Side-chain substitutions in a minibinder against a PemK/MazF family toxin

The binder covered a patch of strands and loops on a bacterial type II toxin-antitoxin toxin of the PemK/MazF family, where lysines and arginines lay among aromatic and other nonpolar side chains. All structures and binding outcomes here were computed, and none came from an assay.

Target sequence: MQIFDPYATVAVPFPFTDRNSSKHRPAVVFSLRSFQKETGTCTCAMITSVPSAWPGDVPITDQNAAGLRVPSKIRLKSFTLDLDLIVRPRGTLAAVDKEGLKQALVTHCALETQS

Starting binder, 94 residues: GFDSFEGFEEKFSGLSEEDLKSIIRFLMKDIFGYSEELVQSVLSQLENLENIDLTIEFAYDKDTKELTPVDLIFKSNGKKYDLDMDDLLIEEIQ

Backbone model:
Amino acid sequence: MQIFDPYATVAVPFPFTDRNSSKHRPAVVFSLRSFQKETGTCTCAMITSVPSAWPGDVPITDQNAAGLRVPSKIRLKSFTLDLDLIVRPRGTLAAVDKEGLKQALVTHCALETQS
Amino acid sequence: GFDSFEGFEEKFSGLSEEDLKSIIRFLMKDIFGYSEELVQSVLSQLENLENIDLTIEFAYDKDTKELTPVDLIFKSNGKKYDLDMDDLLIEEIQ
């Protein structure tokens, strides 16, 4: 069972197909290695190139580091995936893009407490 | 979640090479907003095609109501090809 560093980009199977050909989409892992080891799963955010805008969309500025061939963004349409289903690693977000995703998660997910 | 996506297909038959190029340009430029340079890099991979059967495979997101092209599968002259919209490479398949 392969464990991925947070901010690794991976190829994941797309759920709409039971066709012969494998269909893969890029995604970024944002769960910790310890969580992955304990659960056998990882939490991912979608990577997409569609032009529509969502709150929290993070443009990827270093697409080569992320293993992407086209201009892309991270979208906070997250999902949990069994680690056994991840097809392959693609790359790792560059520091600026890691920071962008961190800020989007802080801003739009209930990661802060009022104390 | 992951279960919010559905597959959807649209099929065309009897296309000319110009028809296929027009469809690819529309998807890349009008849907994805790609540069003309990137469009030309894909169009230049298309040569000597005629009487094309095309299937466009879409991912439909039930949450957002977005329909995104993910692959173009086309057959010409007994050969079958796949254009992957995530890497913009055309490969012969089967």
């Amino acid at each position: 069972m392969q464990i991925f560093d947070p901010y690794a980009t991976v190829a994941v199977p797309f759920p709409f197909t039971d066709r012969n050909s494998s269909k893969h989409r890029p995604a970024v892992v944002f769960s910790l290695r310890s969580f992955q080891k304990e659960t056998g799963t990882c939490t991912c955010a979608m990577i997409t190139s569609v032009p529509s805008a969502w709150p929290g969309d993070v443009p990827i500025t270093d697409q080569n580091a992320a293993g992407l061939r086209v201009p892309s963004k991270i979208r906070l349409k997250s999902f949990t995936l069994d680690l056994d289903l991840i097809v392959r690693p693609r790359g790792t977000l560059a520091a600026v893009d890691k920071e962008g995703l961190k800020q989007a998660l802080v801003t739009h997910c209930a990661l802060e407490t009022q104390s | 979640g992951f279960d919010s996506f559905e597959g959807f297909e649209e099929k065309f038959s009897g296309l000319s090479e110009e028809d296929l190029k027009s469809i690819i340009r529309f998807l890349m430029k009008d849907i994805f907003g790609y540069s003309e340079e990137l469009v030309q890099s894909v169009l230049s991979q298309l040569e000597n095609l005629e009487n094309i059967d095309l299937t466009i495979e879409f991912a439909y997101d039930k949450d957002t109501k977005e329909l995104t092209p993910v692959d173009l599968i086309f057959k010409s002259n007994g050969k079958k090809y796949d254009l992957d919209m995530d890497d913009l490479l055309i490969e012969e398949i089967q």

Each variant was made from and compared with the reference, the best design up to that point, beginning with the starting binder. All substitutions were in the binder.

Variant 1. Relative to the reference, F to L at position 32 and D to F at position 86 made the design a poorer predicted binder. Helix residue F32 had rested against target S49, and loop residue D86 had formed a salt bridge with target R25. The variant could not be placed reliably, but phenylalanine cannot pair with arginine's charge, which may have mattered. The reference stayed.

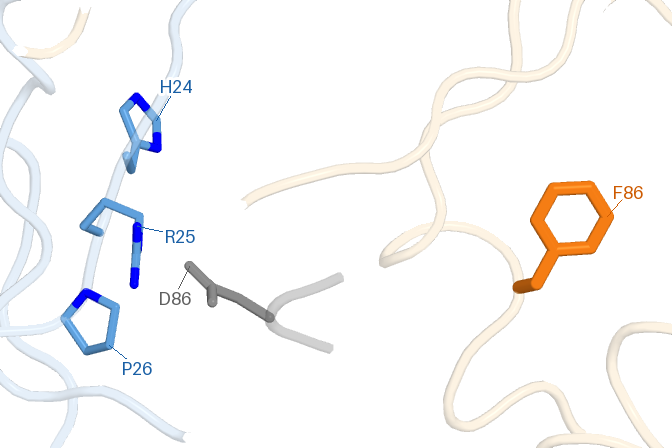
D to F at position 86 near target H24, R25 and P26, with the old side chain gray, the new one orange and target residues blue. Here and below, any dashes link polar atoms that lie close in one sampled model; the text goes by what most predictions agree on, which may be fewer bonds.

Variant 2. Owing to A to F at position 59 and T to W at position 68, the modelled complex weakened. Both were strand positions. F59 kept target F14 but exchanged F16 for P15, while W68 left target V50 for R25, M46 and T48. The binder shifted and its Y34 lost target V70, suggesting that the added bulk was hard to accommodate. Neither substitution was kept.

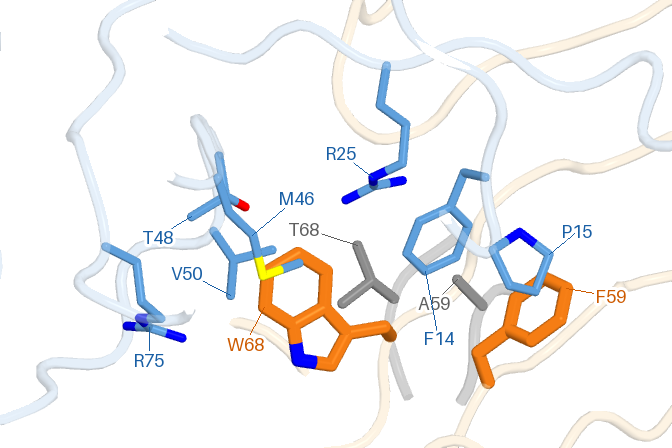
A to F at position 59 and T to W at position 68, with target F14, P15, R25, M46 and T48.

Variant 3. With F to Y at position 5, L to I at position 15 and D to F at position 86, predicted binding weakened. In the first strand, F5 had lain against target F14, M46 and K77, while L15 had no steady contact. The binding mode was uncertain, though the acid facing target R25 was again gone. All three were set aside.

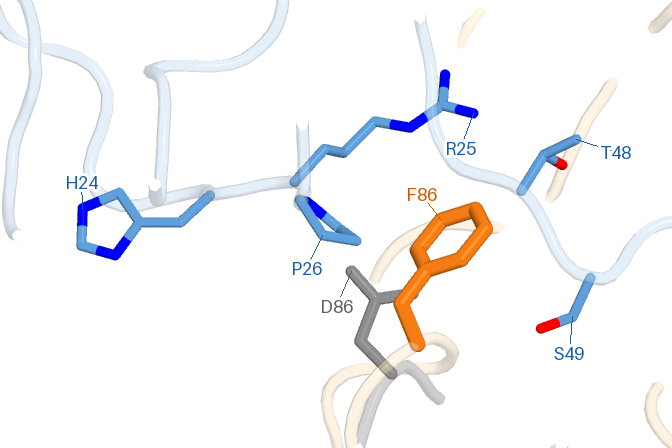
D to F at position 86, with target H24, R25, P26, T48 and S49.

Variant 4. Against the reference, E to M at position 6, I to V at position 31 and Y to E at position 34 gave a much poorer predicted binder. E6 and I31 had only grazed the target, but loop residue Y34 had hydrogen-bonded to target S49 and covered V70 and P71. No dependable placement emerged; trading that ring for a charge beside nonpolar residues was a plausible cause. The reference stood.

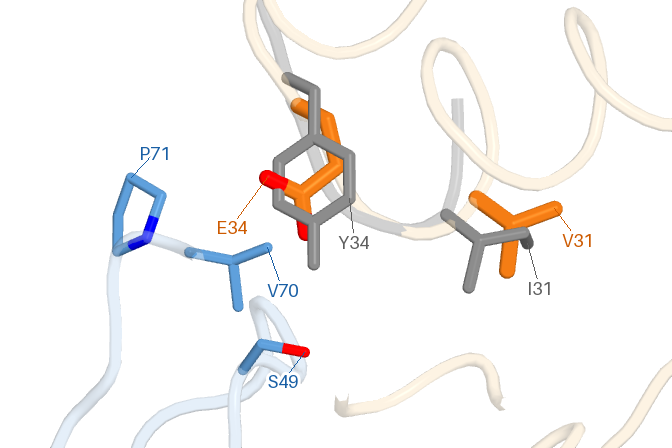
Y to E at position 34 and I to V at position 31, with target S49, V70 and P71.

Variant 5. Owing to F to T at position 2, F to M at position 5 and L to I at position 38, the computed complex weakened sharply. Loop residue F2 had met target P15 and F79, and helix residue L38 had brushed target P71. The variant's position was unresolved. Losing the ring of F5 from target F14 and M46 may have contributed, and nothing was retained.

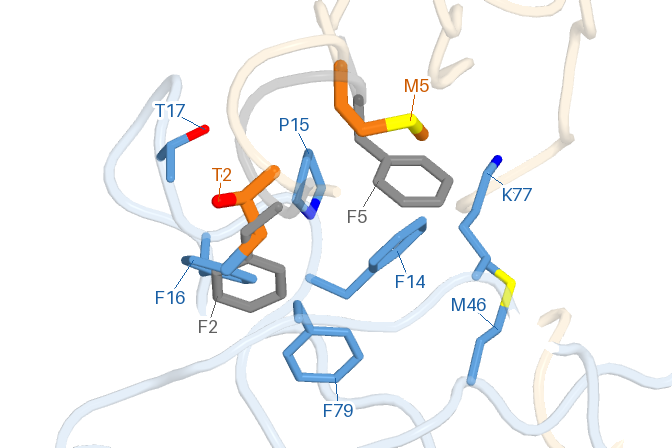
F to T at position 2 and F to M at position 5, with target F14, P15, M46, K77 and F79.

Variant 6. With L to I at position 38 and D to N at position 86, predicted binding fell. Asparagine keeps aspartate's shape without its charge, so the result fitted a need for an acid at target R25. The docking was uncertain, however, and a cost from I38 could not be excluded. The reference was unchanged.

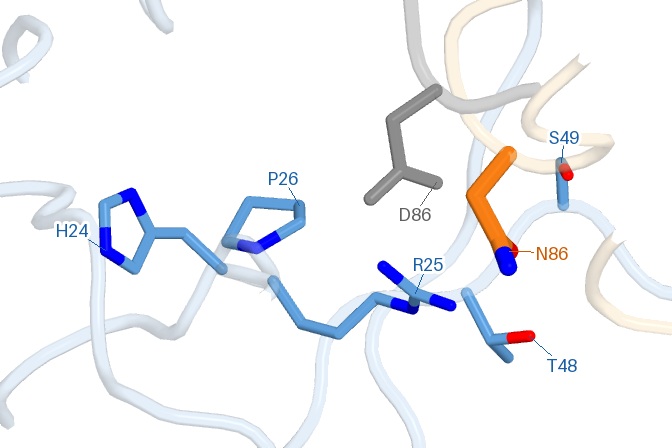
D to N at position 86, with target H24, R25 and P26.

Variant 7. Compared with the reference, D to E at both positions 61 and 63 produced a poorer predicted binder. These aspartates, in a strand and the following loop, had each formed a salt bridge with target K77. No reliable complex was obtained, but since charge was conserved, side-chain length probably mattered to the pairing or to the binder's turn. The aspartates stayed.

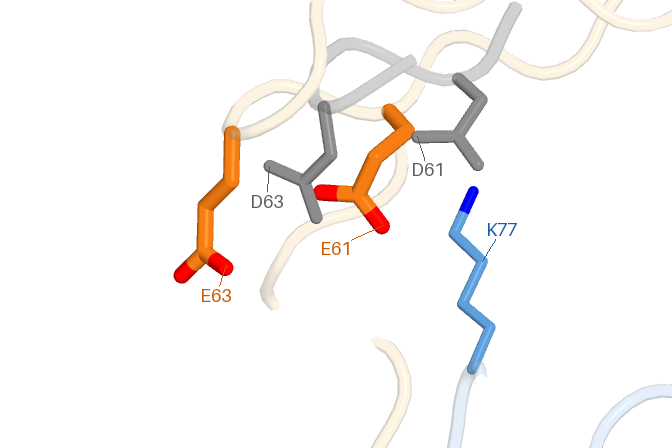
D to E at positions 61 and 63, with target K77.

Variant 8. Owing to D to S at position 61, E to V at position 66 and L to S at position 88, the predicted complex became much weaker. D61 had paired with target K77, strand residue E66 with target R75 and S52, and strand residue L88 had contacted target V70. The variant had no settled placement, plausibly because it gave up both acids and nonpolar bulk. It was dropped.

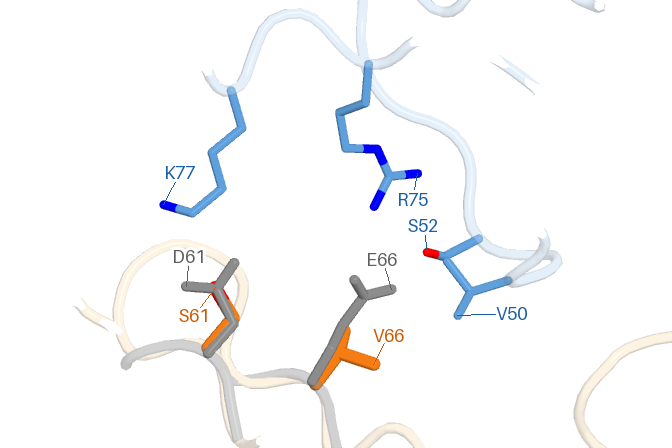
E to V at position 66 and D to S at position 61, with target V50, S52, R75 and K77.

Variant 9. With D to Q at position 61 and L to E at position 89, modelled binding weakened greatly. Glutamine removed a charge facing target K77, and glutamate replaced a strand leucine that had lain along target R69. Any new pairing with that arginine could not be judged from the uncertain structure. The reference remained.

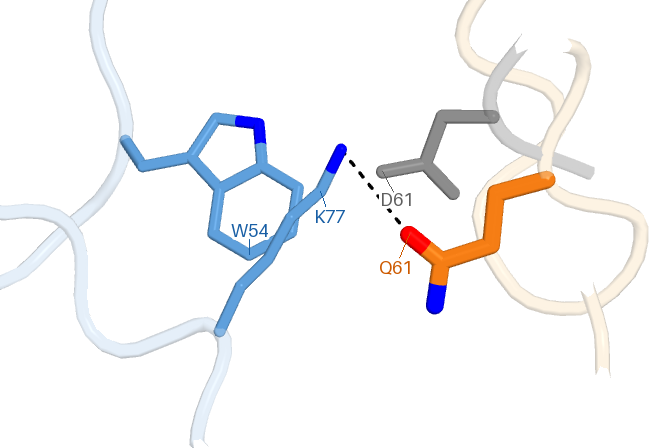
D to Q at position 61, with target W54 and K77.

Variant 10. Relative to the reference, F to Y at position 2 and D to S at position 86 made a poorer predicted binder. Tyrosine added a hydroxyl to the ring that had met target P15 and F79, and serine removed the acid at target R25. The placement was unreliable, leaving either as a possible cause. Neither was adopted.

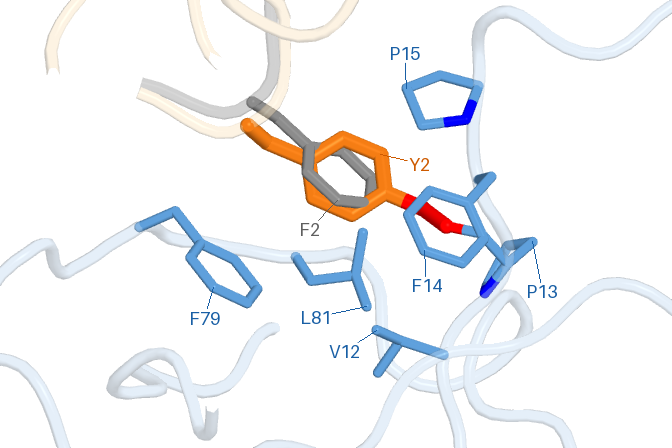
F to Y at position 2, with target P15, F79 and L81.

Variant 11. Owing to F to Y at position 5, T to E at position 68 and D to F at position 86, the modelled complex strengthened. The binder shifted, and Y5 met target F14 and R25. Where T68 had simply touched target V50, E68 added a salt bridge with R25 and hydrogen bonds to T48 and S49. F86 left R25 for target P26, T48 and L68, and its backbone hydrogen-bonded to that of target R69. Since Y5 and F86 had also appeared in variant 3, E68 may have freed position 86 by taking over R25, though that variant also differed at position 15. This became the reference.

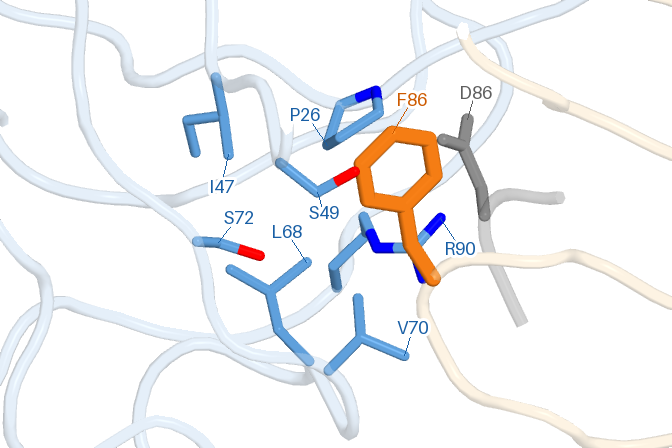
D to F at position 86, with target P26, S49, L68 and V70.

Variant 12. With F to K at position 2, T to D at position 64 and E to D at position 68, predicted binding dropped steeply. Charges replaced F2, beside target V12, P15 and F79, and loop residue T64, beside target W54. The shorter D68 may also have fallen short of target R25, T48 and S49, but the structure was too uncertain to tell. Variant 11 remained the reference.

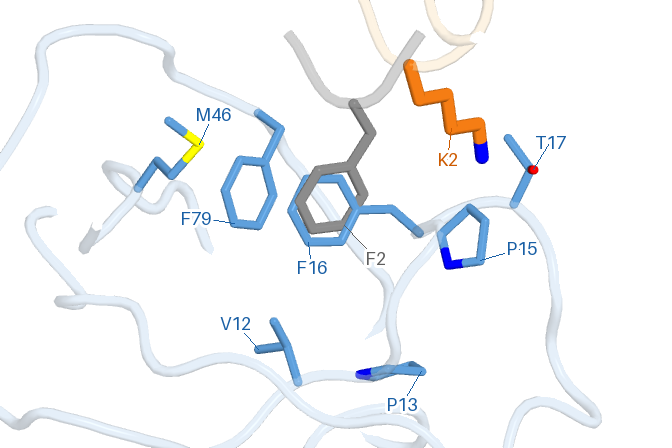
F to K at position 2, with target V12, P15 and F79.

Variant 13. Against the reference, E to H at position 57 and D to Q at position 82 yielded a better predicted binder. Both strand acids had formed salt bridges with target K23 at the start, but no longer did in the reference. H57 lay against K23 as E57 had, and position 82 stayed without steady contact, so the contacts did not explain the gain. Both substitutions were carried forward.

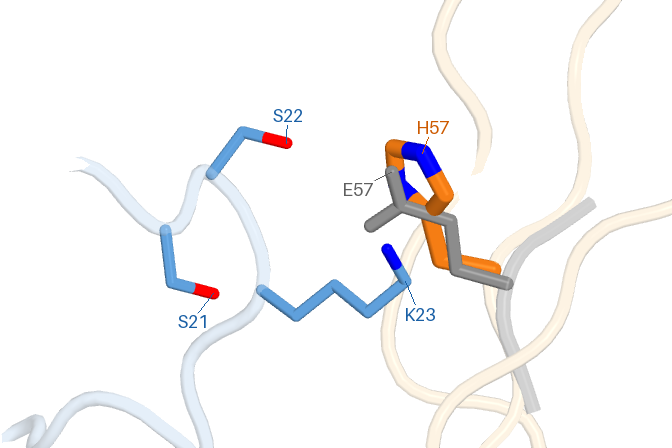
E to H at position 57, with target S21, S22 and K23.

Variant 14. After F to V at position 2 and H to A at position 57, the predicted complex held about as before. V2 lost the contacts F2 had made with target F16 and F79, while A57 still reached target K23. Neither ring therefore seemed essential. Variant 13 stayed the reference.

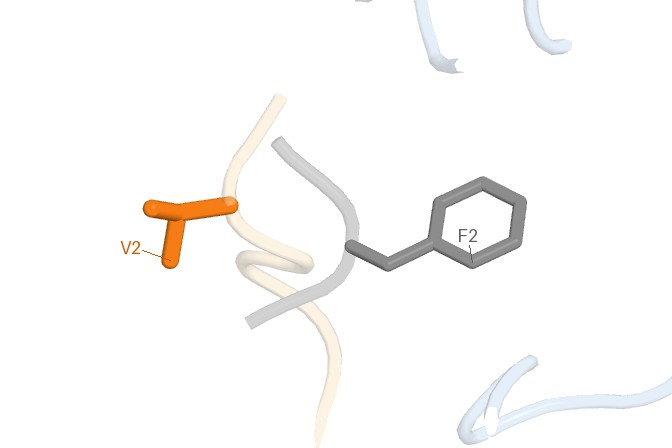
F to V at position 2, with no target residue close enough to be drawn.

Variant 15. With S to P at position 35, A to I at position 59 and F to N at position 86, computed binding weakened. P35, in a loop, skimmed target P71, and I59 added target P15 to F14. N86 kept target P26, but a hydrogen bond to the target's H24 backbone replaced the one to R69. The binder shifted and its Y5 lost target R25 and M46; as in variant 2, bulk at position 59 may have displaced it. The reference was kept.

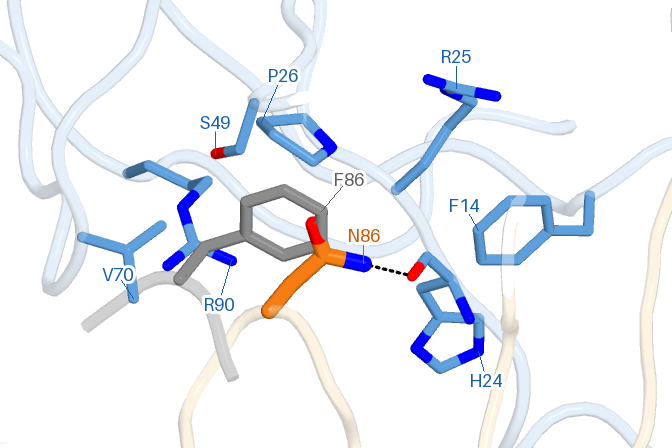
F to N at position 86, with target H24, R25 and P26.

Variant 16. Relative to the reference, E to T at position 66 and E to I at position 68 made a far poorer predicted binder. These glutamates had hydrogen-bonded to target T48, S49 and S52, with E68 also pairing with R25. No trustworthy placement was found, and short, uncharged branched side chains probably could not replace that network. Both glutamates were retained.

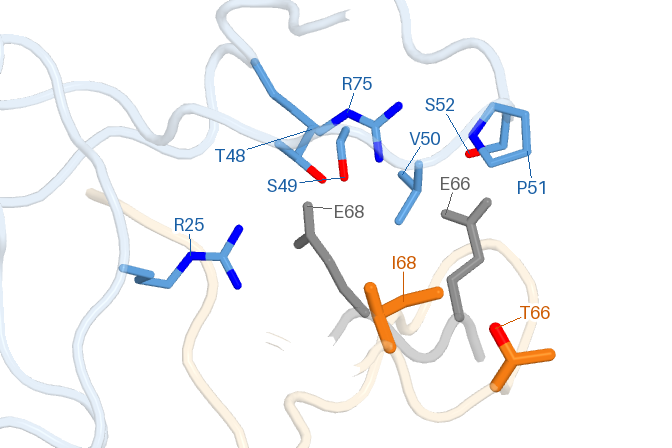
E to I at position 68 and E to T at position 66, with target R25, T48, S49, S52 and R75.

Variant 17. Owing to D to Y at position 84, M to L at position 85 and F to Y at position 86, the modelled complex weakened severely. Strand residue D84 had formed salt bridges with target R88 and R90, whereas Y84 hydrogen-bonded to the target backbone from S22 to H24. L85, like M85, only grazed target V70. Y86 bonded to the target's S49 backbone instead of R69, and binder E68 lost a hydrogen bond to S49. The new contacts apparently did not repay the lost ones, and the reference stood.

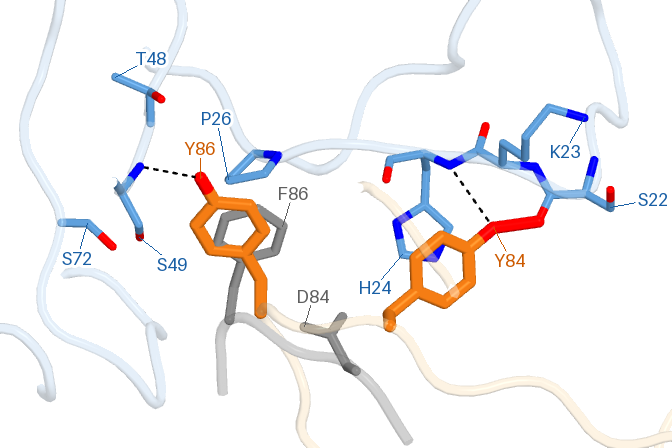
F to Y at position 86 and D to Y at position 84, with target S22, K23, H24, P26 and S49.

Variant 18. With F to L at position 2, S to P at position 35 and D to S at position 71, predicted binding improved. L2 kept target F79 and exchanged F16 for M46, a flexible nonpolar partner suited to leucine. P35 and strand residue S71 made no steady contact, though D71 had brushed target S22, and binder L38 gained target V70. Better nonpolar fit may have helped, but no substitution was isolated. All three were kept.

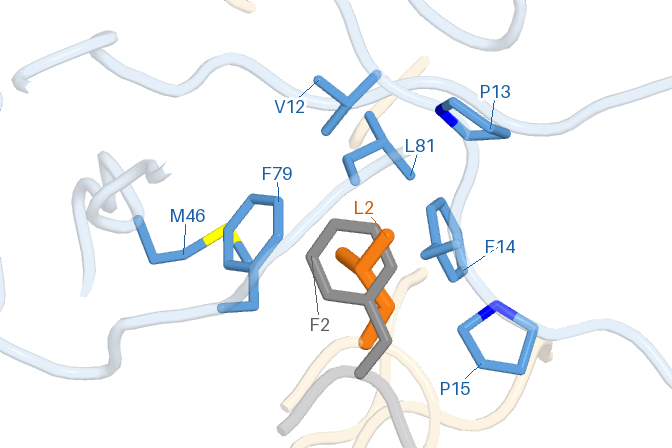
F to L at position 2, with target P15, M46 and F79.

Variant 18 was the best design overall, predicted to bind far better than the start and with a confidently modelled interface.

Final binder: GLDSYEGFEEKFSGLSEEDLKSIIRFLMKDIFGYPEELVQSVLSQLENLENIDLTIHFAYDKDTKELEPVSLIFKSNGKKYQLDMFDLLIEEIQ

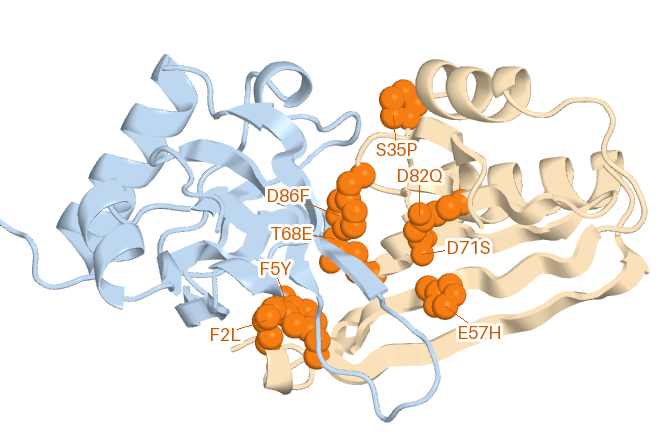
The final complex, with the target pale blue, the binder pale orange and side chains that differ from the start as orange spheres.

The predictions favored acids placed against the target's basic residues: binder D61 and D63 at K77, E66 at R75 and S52, E68 at R25, T48 and S49, and D84 and D87 at R88 and R90. Target R25 seemed to need an acidic partner, supplied from either position 86 or position 68.

Between these pairs, the favored binder side chains were nonpolar or aromatic: L2 at target M46 and F79, Y5 at target F14 and M46, Y34 and L88 around target V70, and F86 at target P26 once E68 was present. Binder positions 2 and 57 appeared to tolerate smaller residues.

The models argued against enlarging binder A59, changing the length or charge of the acids at 61, 63, 66 and 68, removing the acid at 84, or putting charges at 2, 34 and 64. Because substitutions always came in groups, these preferences remained inferences.